# Binder variants against RuvC

The target is the bacterial crossover junction endodeoxyribonuclease RuvC.

Target sequence: MPTSKSTSRVILGIDPGYADTGYGVIERTRSSVRYITCGTISTKKNMPFGDRLVSLADAFDTLIRKYSPAVIAVEKIFFAQNQKTAIDVAQARGIIIMYTARQALPLMEFTPLQVKQRLTAYGHADKRQVARMVMTLLRLRTLKEKNDAIDALAVALCASFERSIIG

Starting minibinder sequence: DEEVKEQMEEQKELIKTFNVKDLKDSVKNIRELVEISVDKEFKEIYKLIFKEYTEEYKKKLPEYLKNN

Here is the predicted structure of the unmutated complex.
Amino acid sequence: MPTSKSTSRVILGIDPGYADTGYGVIERTRSSVRYITCGTISTKKNMPFGDRLVSLADAFDTLIRKYSPAVIAVEKIFFAQNQKTAIDVAQARGIIIMYTARQALPLMEFTPLQVKQRLTAYGHADKRQVARMVMTLLRLRTLKEKNDAIDALAVALCASFERSIIG
Amino acid sequence: DEEVKEQMEEQKELIKTFNVKDLKDSVKNIRELVEISVDKEFKEIYKLIFKEYTEEYKKKLPEYLKNN
């Protein structure tokens, strides 16, 4: 068992999407936050709908087993521009929520506005400004990963500010 | 720290485009971010940003008050 001095919590952030779901993994201690990894879960666009959801679920389960997160952070659905995109995101998000609940893991949710304000202090920040802050805070020089991975790190960082993660 | 310095310079240029109302809101929000940040480097980064927002707010406020 870890001592109180070595207590840390892994946070798994998820940016749900139908074709591409971003993930970001960070570690929070009482006095620090550090980057572990990020990436995307991609499914084939010509794959049957159900098979794409199974593929996402399997990959998400693998991430949970590999990184043993103490909390899952996910972006809330926001009714904005494209109904098709909103429906696709809702389906992927449902898989994430269900598996999180099955593992009895805490779920933290953040709106796009909360992510922007929590990271940049500016609620009208664009995606580039958010990404830049993520890279600055996590001391990342270059990421080859898609924006979905960076967005997932943003959500994880939002969760890292919650005092309840460690107490 | 050269990457951090470059990103901070770009942040400074962004701040210059903000109007007084946005600057006022951001100063408040950044002060909260400094308070809740547990990571020492995060806190220092937000303190630097807070300083830049505050300086720009003080620069623009007199002209805003004269016109309003």
């Amino acid at each position: 068992m870890p001592t109180s001095k070595s207590t840390s919590r892994v946070i798994l952030g998820i940016d749900p999407g139908y074709a591409d779901t971003g993930y970001g993994v960070i570690e929070r201690t009482r006095s620090s936050v550090r980057y572990i990894t990020c990436g995307t879960i991609s499914t084939k666009k010509n794959m049957p709908f159900g098979d794409r959801l199974v593929s996402l679920a399997d990959a998400f389960d693998t991430l949970i087993r590999k990184y043993s997160p103490a909390v899952i952070a996910v972006e809330k659905i926001f009714f904005a521009q494209n109904q098709k995109t909103a429906i696709d995101v809702a389906q992927a998000r449902g898989i994430i929520i269900m598996y999180t609940a099955r593992q009895a893991l805490p779920l933290m949710e953040f709106t796009p506005l909360q992510v922007k304000q929590r990271l940049t202090a500016y609620g009208h920040a664009d995606k580039r400004q958010v990404a830049r802050m993520v890279m600055t805070l996590l001391r990342l020089r270059t990421l080859k990963e898609k924006n979905d991975a960076i967005d997932a790190l943003a959500v994880a960082l939002c969760a890292s500010f919650e005092r309840s993660i460690i107490g | 720290d050269e990457e951090v310095k470059e990103q901070m310079e770009e942040q400074k240029e962004l701040i210059k485009t903000f109007n007084v109302k946005d600057l006022k809101d951001s100063v408040k929000n950044i002060r909260e971010l400094v308070e809740i940040s547990v990571d020492k480097e995060f806190k220092e980064i937000y303190k630097l940003i807070f300083k830049e927002y505050t300086e720009e707010y003080k620069k623009k406020l007199p002209e805003y008050l004269k016109n309003n």

Every structure and every effect on binding described here is predicted by computation, not measured.

## Phe42 to Leu, Tyr46 to Ala

We begin by changing the binder's Phe42 to Leu and Tyr46 to Ala, which is predicted to diminish binding sharply. Both rings project from helix 3 onto the target's Leu137 and Phe161, and Tyr46 hydrogen-bonds to the backbone of target Leu119. The variant cannot be placed reliably, perhaps because smaller side chains leave this hydrophobic patch unfilled. The starting design remains our parent.

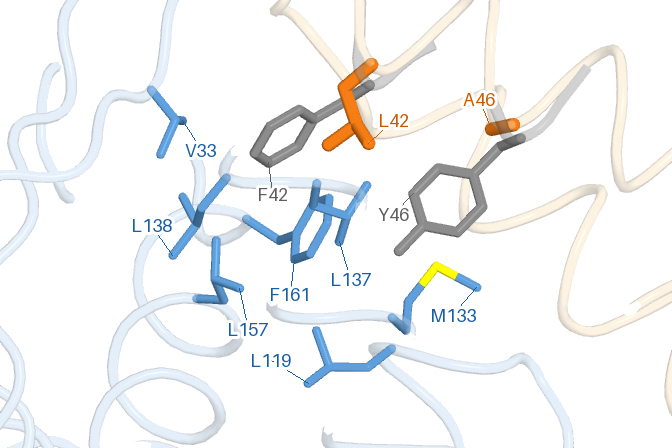
Phe42 to Leu and Tyr46 to Ala are overlaid on the parent's pose, old side chains gray and new orange, with target residues including Leu137 and Phe161 blue. Throughout, dashed lines are the polar contacts of just the one model drawn; the description keeps to bonds found in a majority of the models.

## Gln7 to Leu, Phe18 to Met

With Gln7 to Leu and Phe18 to Met, the variant is predicted to bind far better. In helix 1, Leu7 gives up a hydrogen bond to target Thr136 but adds contact with target Met133, a suitably nonpolar partner. Loop residue Met18 rests on target Tyr122, as Phe did. This comparison cannot divide the credit, and both replacements enter the parent.

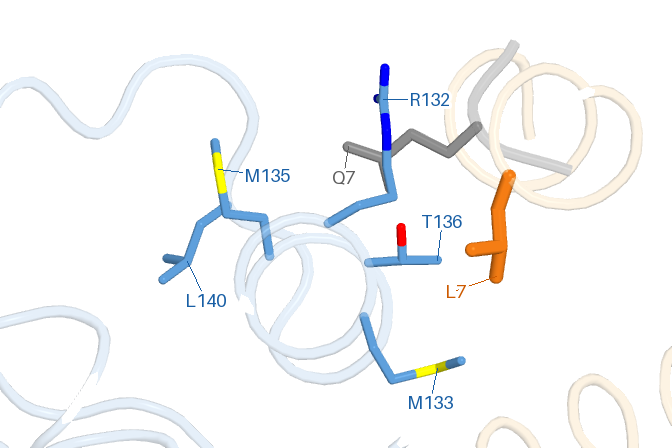
Gln7 to Leu is shown with target Arg132, Met133 and Thr136.

## Val38 to Pro

Val38 to Pro is computed to be neutral. This loop residue trades the target's Arg30 and Ser31 for Val33, Ser160 and Phe161, plus a backbone hydrogen bond with Ser32. The exchange appears even, so Val stays.

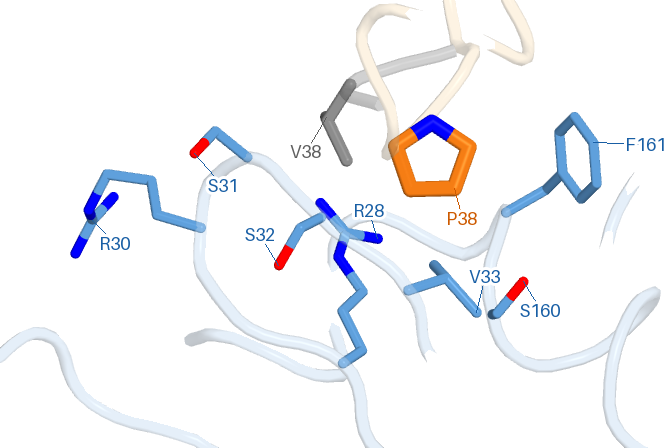
Val38 to Pro appears among target Arg28, Ser32, Val33 and Phe161.

## Glu10 to Lys, Asp39 to Ala

Together, Glu10 to Lys and Asp39 to Ala are expected to hurt. Lys10 puts a positive charge beside target Arg132, which loses its salt bridges to binder Glu10 and Glu6. In the loop, Ala39 lacks Asp's hydrogen bond to the backbone of target Val33. Either loss could matter, and we keep the parent.

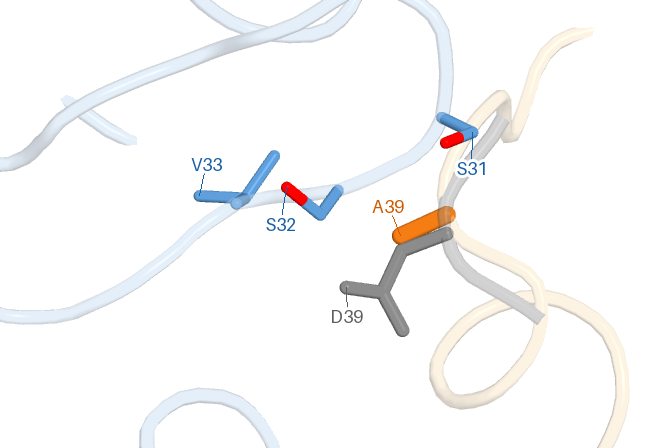
Asp39 to Ala is drawn beside target Ser31, Ser32 and Val33.

## Glu3 to Met, Phe42 to Tyr

Predicted binding hardly moves with Glu3 to Met and Phe42 to Tyr. Met3 exchanges a salt bridge to target Arg141 for broader packing nearby. Tyr42 preserves the ring's contacts and hydrogen-bonds to the backbone of target Leu137, though binder Tyr46 loses touch with that residue. Neither replacement is kept.

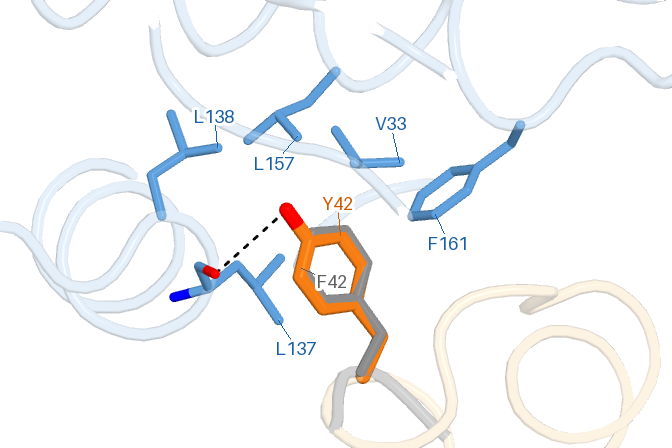
Phe42 to Tyr is shown with target Val33, Leu137, Leu157 and Phe161.

## Lys40 to Ser, Glu41 to Ile

Lys40 to Ser and Glu41 to Ile, in helix 3, are expected to make little difference. Position 40 only grazes target Ser31 either way. Ile41 forfeits the salt bridge to target Arg139, and binder Glu3 loses its own to target Arg141, suggesting these bridges contribute little overall. The parent stands.

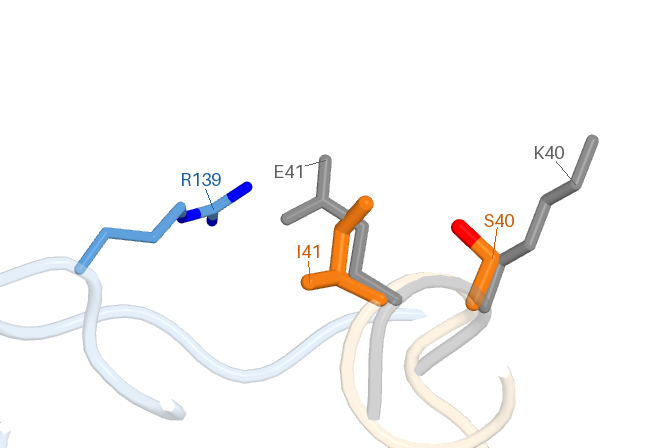
Lys40 to Ser and Glu41 to Ile appear with target Arg139.

## Ile30 to Ala

Trimming Ile30 to Ala in helix 2 is predicted to boost binding. Ile presses on target Ala121, which Ala scarcely reaches. Meanwhile, binder Tyr46 gains the target's Leu119 and Met133, and binder Tyr53 hydrogen-bonds to the backbone of target Thr120. Less bulk here may let neighboring side chains settle closer. We carry Ala30 forward.

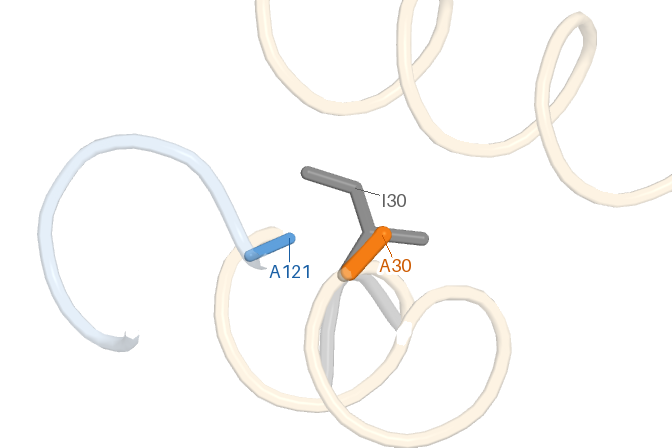
Ile30 to Ala is drawn opposite target Ala121.

## Leu14 to Met

With Leu14 to Met, the variant is predicted to bind about as well as the parent. From helix 1, Met retains target Gln129 and also reaches the target's Tyr122 and Ala125. The wider contact brings no evident benefit, and Leu stays.

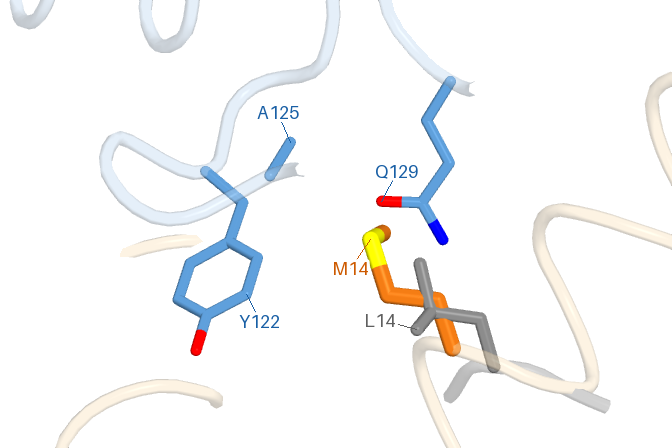
Leu14 to Met is shown with target Tyr122, Ala125 and Gln129.

## Leu7 to Ile, Ile36 to Val

Leu7 to Ile with Ile36 to Val is computed to be unfavorable. Ile7, branching nearer the backbone, touches the target's Arg132 instead of Met133. Val36, in helix 2, still meets target Phe161 but offers less nonpolar surface. Either could loosen the fit, and both are dropped.

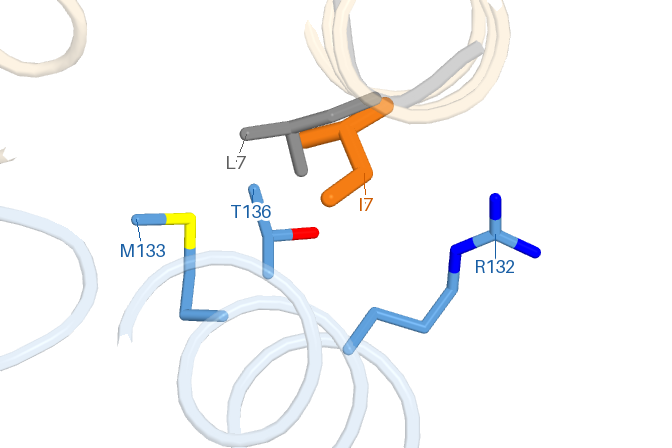
Leu7 to Ile appears beside target Arg132, Met133 and Thr136.

## Asp22 to Trp

Changing Asp22 to Trp in helix 2 leaves predicted binding essentially level. The large ring keeps contact with target Tyr122 and adds packing and a hydrogen bond with target His124. The contacts don't explain why this gains nothing, and we retain Asp.

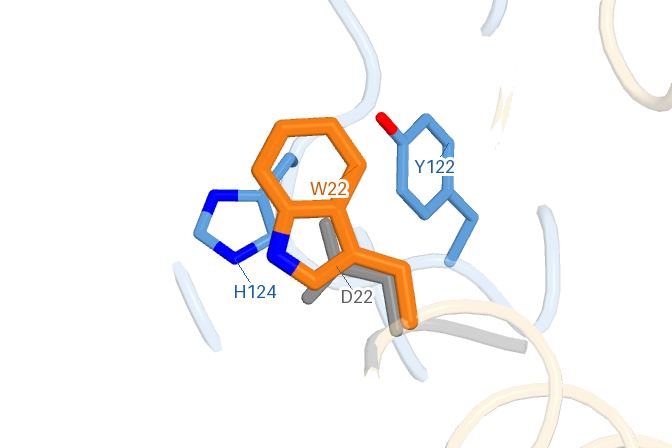
Asp22 to Trp is drawn with target Tyr122 and His124.

## Ser26 to Thr, Ile36 to Arg

Ser26 to Thr and Ile36 to Arg are jointly expected to neither help nor hurt. Thr26 replaces a hydrogen bond to the backbone of target Ala121 with packing. Arg36 leaves target Phe161 for a salt bridge with target Glu162, but approaches the target's positive Arg118. Gains and costs may cancel, and the parent is unchanged.

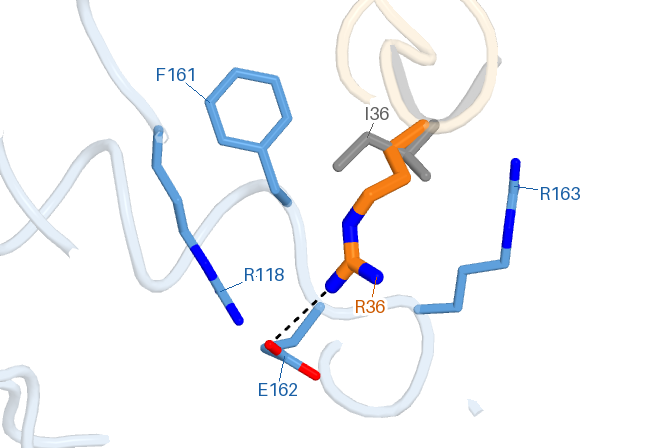
Ile36 to Arg appears among target Arg118, Phe161 and Glu162.

## Leu33 to Gln, Val38 to Ser

The computed effect of Leu33 to Gln with Val38 to Ser is negligible. Both shed nonpolar contacts, but Gln33 hydrogen-bonds to the backbone of target Arg118, and Ser38 to the target's Arg28 and the backbone of Arg30. These polar bonds plausibly compensate. We adopt neither replacement.

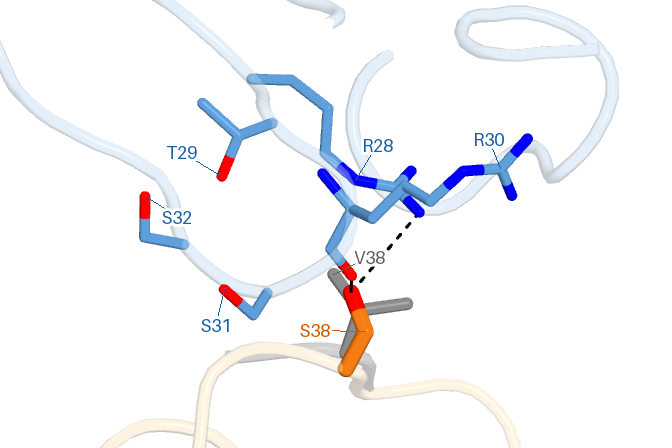
Val38 to Ser is shown with target Arg28, Arg30 and Ser31.

## Leu7 to Met, Gln11 to Ile

Leu7 to Met and Gln11 to Ile give a variant predicted to match the parent. Flexible, nonpolar Met7 covers the target's Met133 and Thr136, as Leu does, along with Arg132. Gln11 only brushes target Gln129, and Ile11 finds no lasting partner. We stay with the parent.

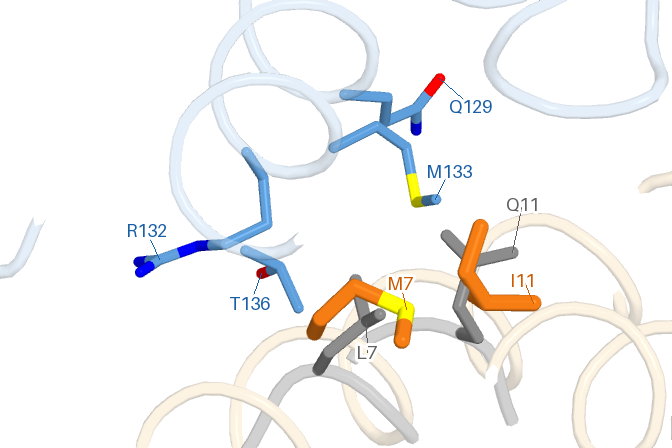
Leu7 to Met and Gln11 to Ile appear with target Gln129, Met133 and Thr136.

## Met18 to Lys, Glu41 to Tyr

Met18 to Lys with Glu41 to Tyr is predicted to stabilize the complex. Lys18 still lies against target Tyr122. Tyr41 replaces a salt bridge with packing against the target's Arg139 and Leu137, and hydrogen-bonds to the backbone of target Thr136. The ring is a plausible contributor, though it isn't tested alone. Both replacements join the parent.

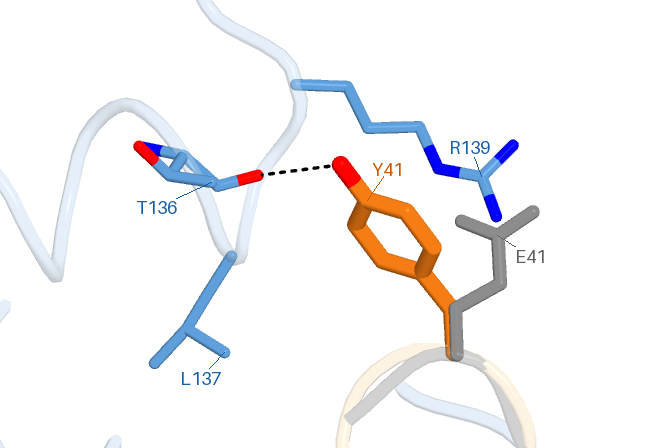
Glu41 to Tyr is drawn beside target Thr136, Leu137 and Arg139.

## Asp39 to Leu, Tyr41 to Gln

Asp39 to Leu and Tyr41 to Gln are predicted to destabilize the complex severely. Leu39 touches more of the target but loses the hydrogen bond to its Val33 backbone. Gln41 hydrogen-bonds to target Arg139, yet lacks the ring's packing and its bond to target Thr136. Either change could be responsible, and neither is kept.

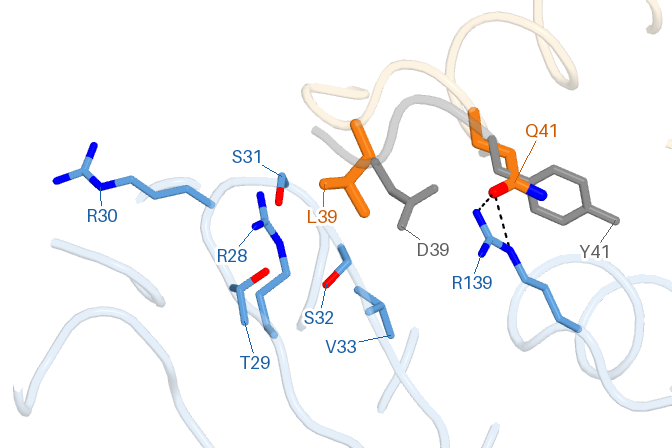
Asp39 to Leu and Tyr41 to Gln are shown with target Ser32, Val33 and Arg139.

## Leu7 to Gln

Returning Leu7 to Gln is expected to hurt greatly. Gln recovers its hydrogen bond to target Thr136 but lets go of the target's Arg132 and Met133. Here position 7 changes alone, so we can infer that nonpolar packing is worth more there than the polar bond. Leu stays.

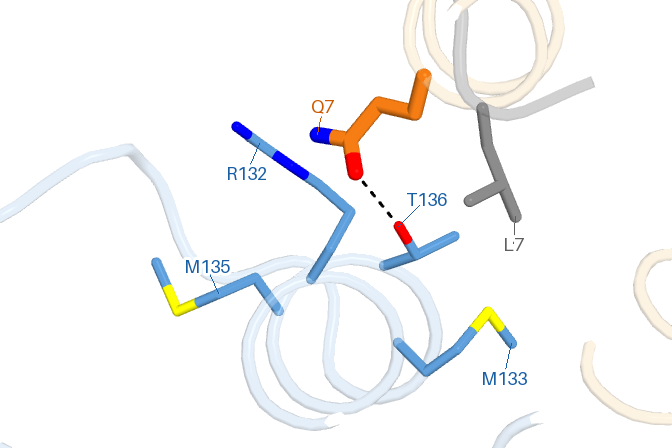
Leu7 to Gln appears with target Arg132, Met133 and Thr136.

## Asp22 to Tyr, Ala30 to Leu

With Asp22 to Tyr and Ala30 to Leu, the variant is predicted to bind far worse. Tyr22 adds a hydrogen bond to target Tyr122, which loses contact with binder Lys18. Leu30 restores bulk against target Ala121, whose backbone loses its hydrogen bond to binder Asn29. Since Trp22 is tolerated and Ala30 outperforms Ile, crowding at position 30 seems the likelier cause, though it isn't isolated. We keep the parent.

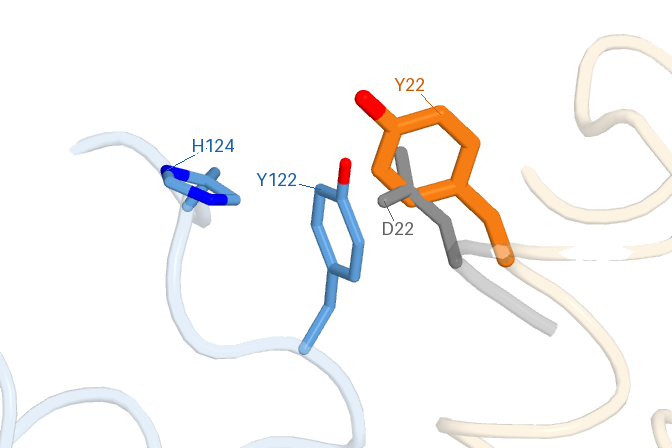
Asp22 to Tyr is drawn with target Tyr122 and His124.

## What RuvC wants from a binder

The best design overall carries Gln7 to Leu, Phe18 to Lys (by way of Met), Ile30 to Ala and Glu41 to Tyr, and is predicted to bind far better than the start.

Final sequence: DEEVKELMEEQKELIKTKNVKDLKDSVKNARELVEISVDKYFKEIYKLIFKEYTEEYKKKLPEYLKNN

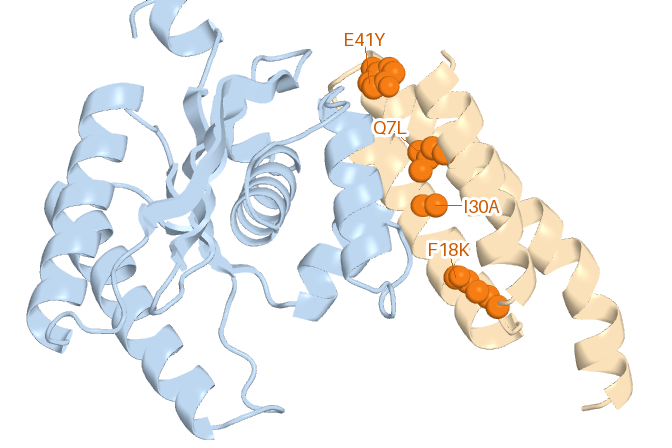
The whole final complex shows the target in pale blue and the binder in pale orange, with side chains that differ from the start as orange spheres.

The predictions favor aromatic rings at binder positions 42 and 46, covering the target's Leu137 and Phe161, and Leu or Met at position 7, reaching target Met133. Position 30 does best small, opposite target Ala121. Paired replacements also support, less directly, Tyr41 against target Leu137 and Arg139, an acidic residue at 10 beside target Arg132, and Asp39 bonded to the backbone of target Val33.

They argue against shrinking the rings at 42 and 46 together, placing Gln at 7 or adding bulk at 30. Positions 14, 22 and 38 tolerate some change, but extra contacts there do not by themselves improve predicted binding.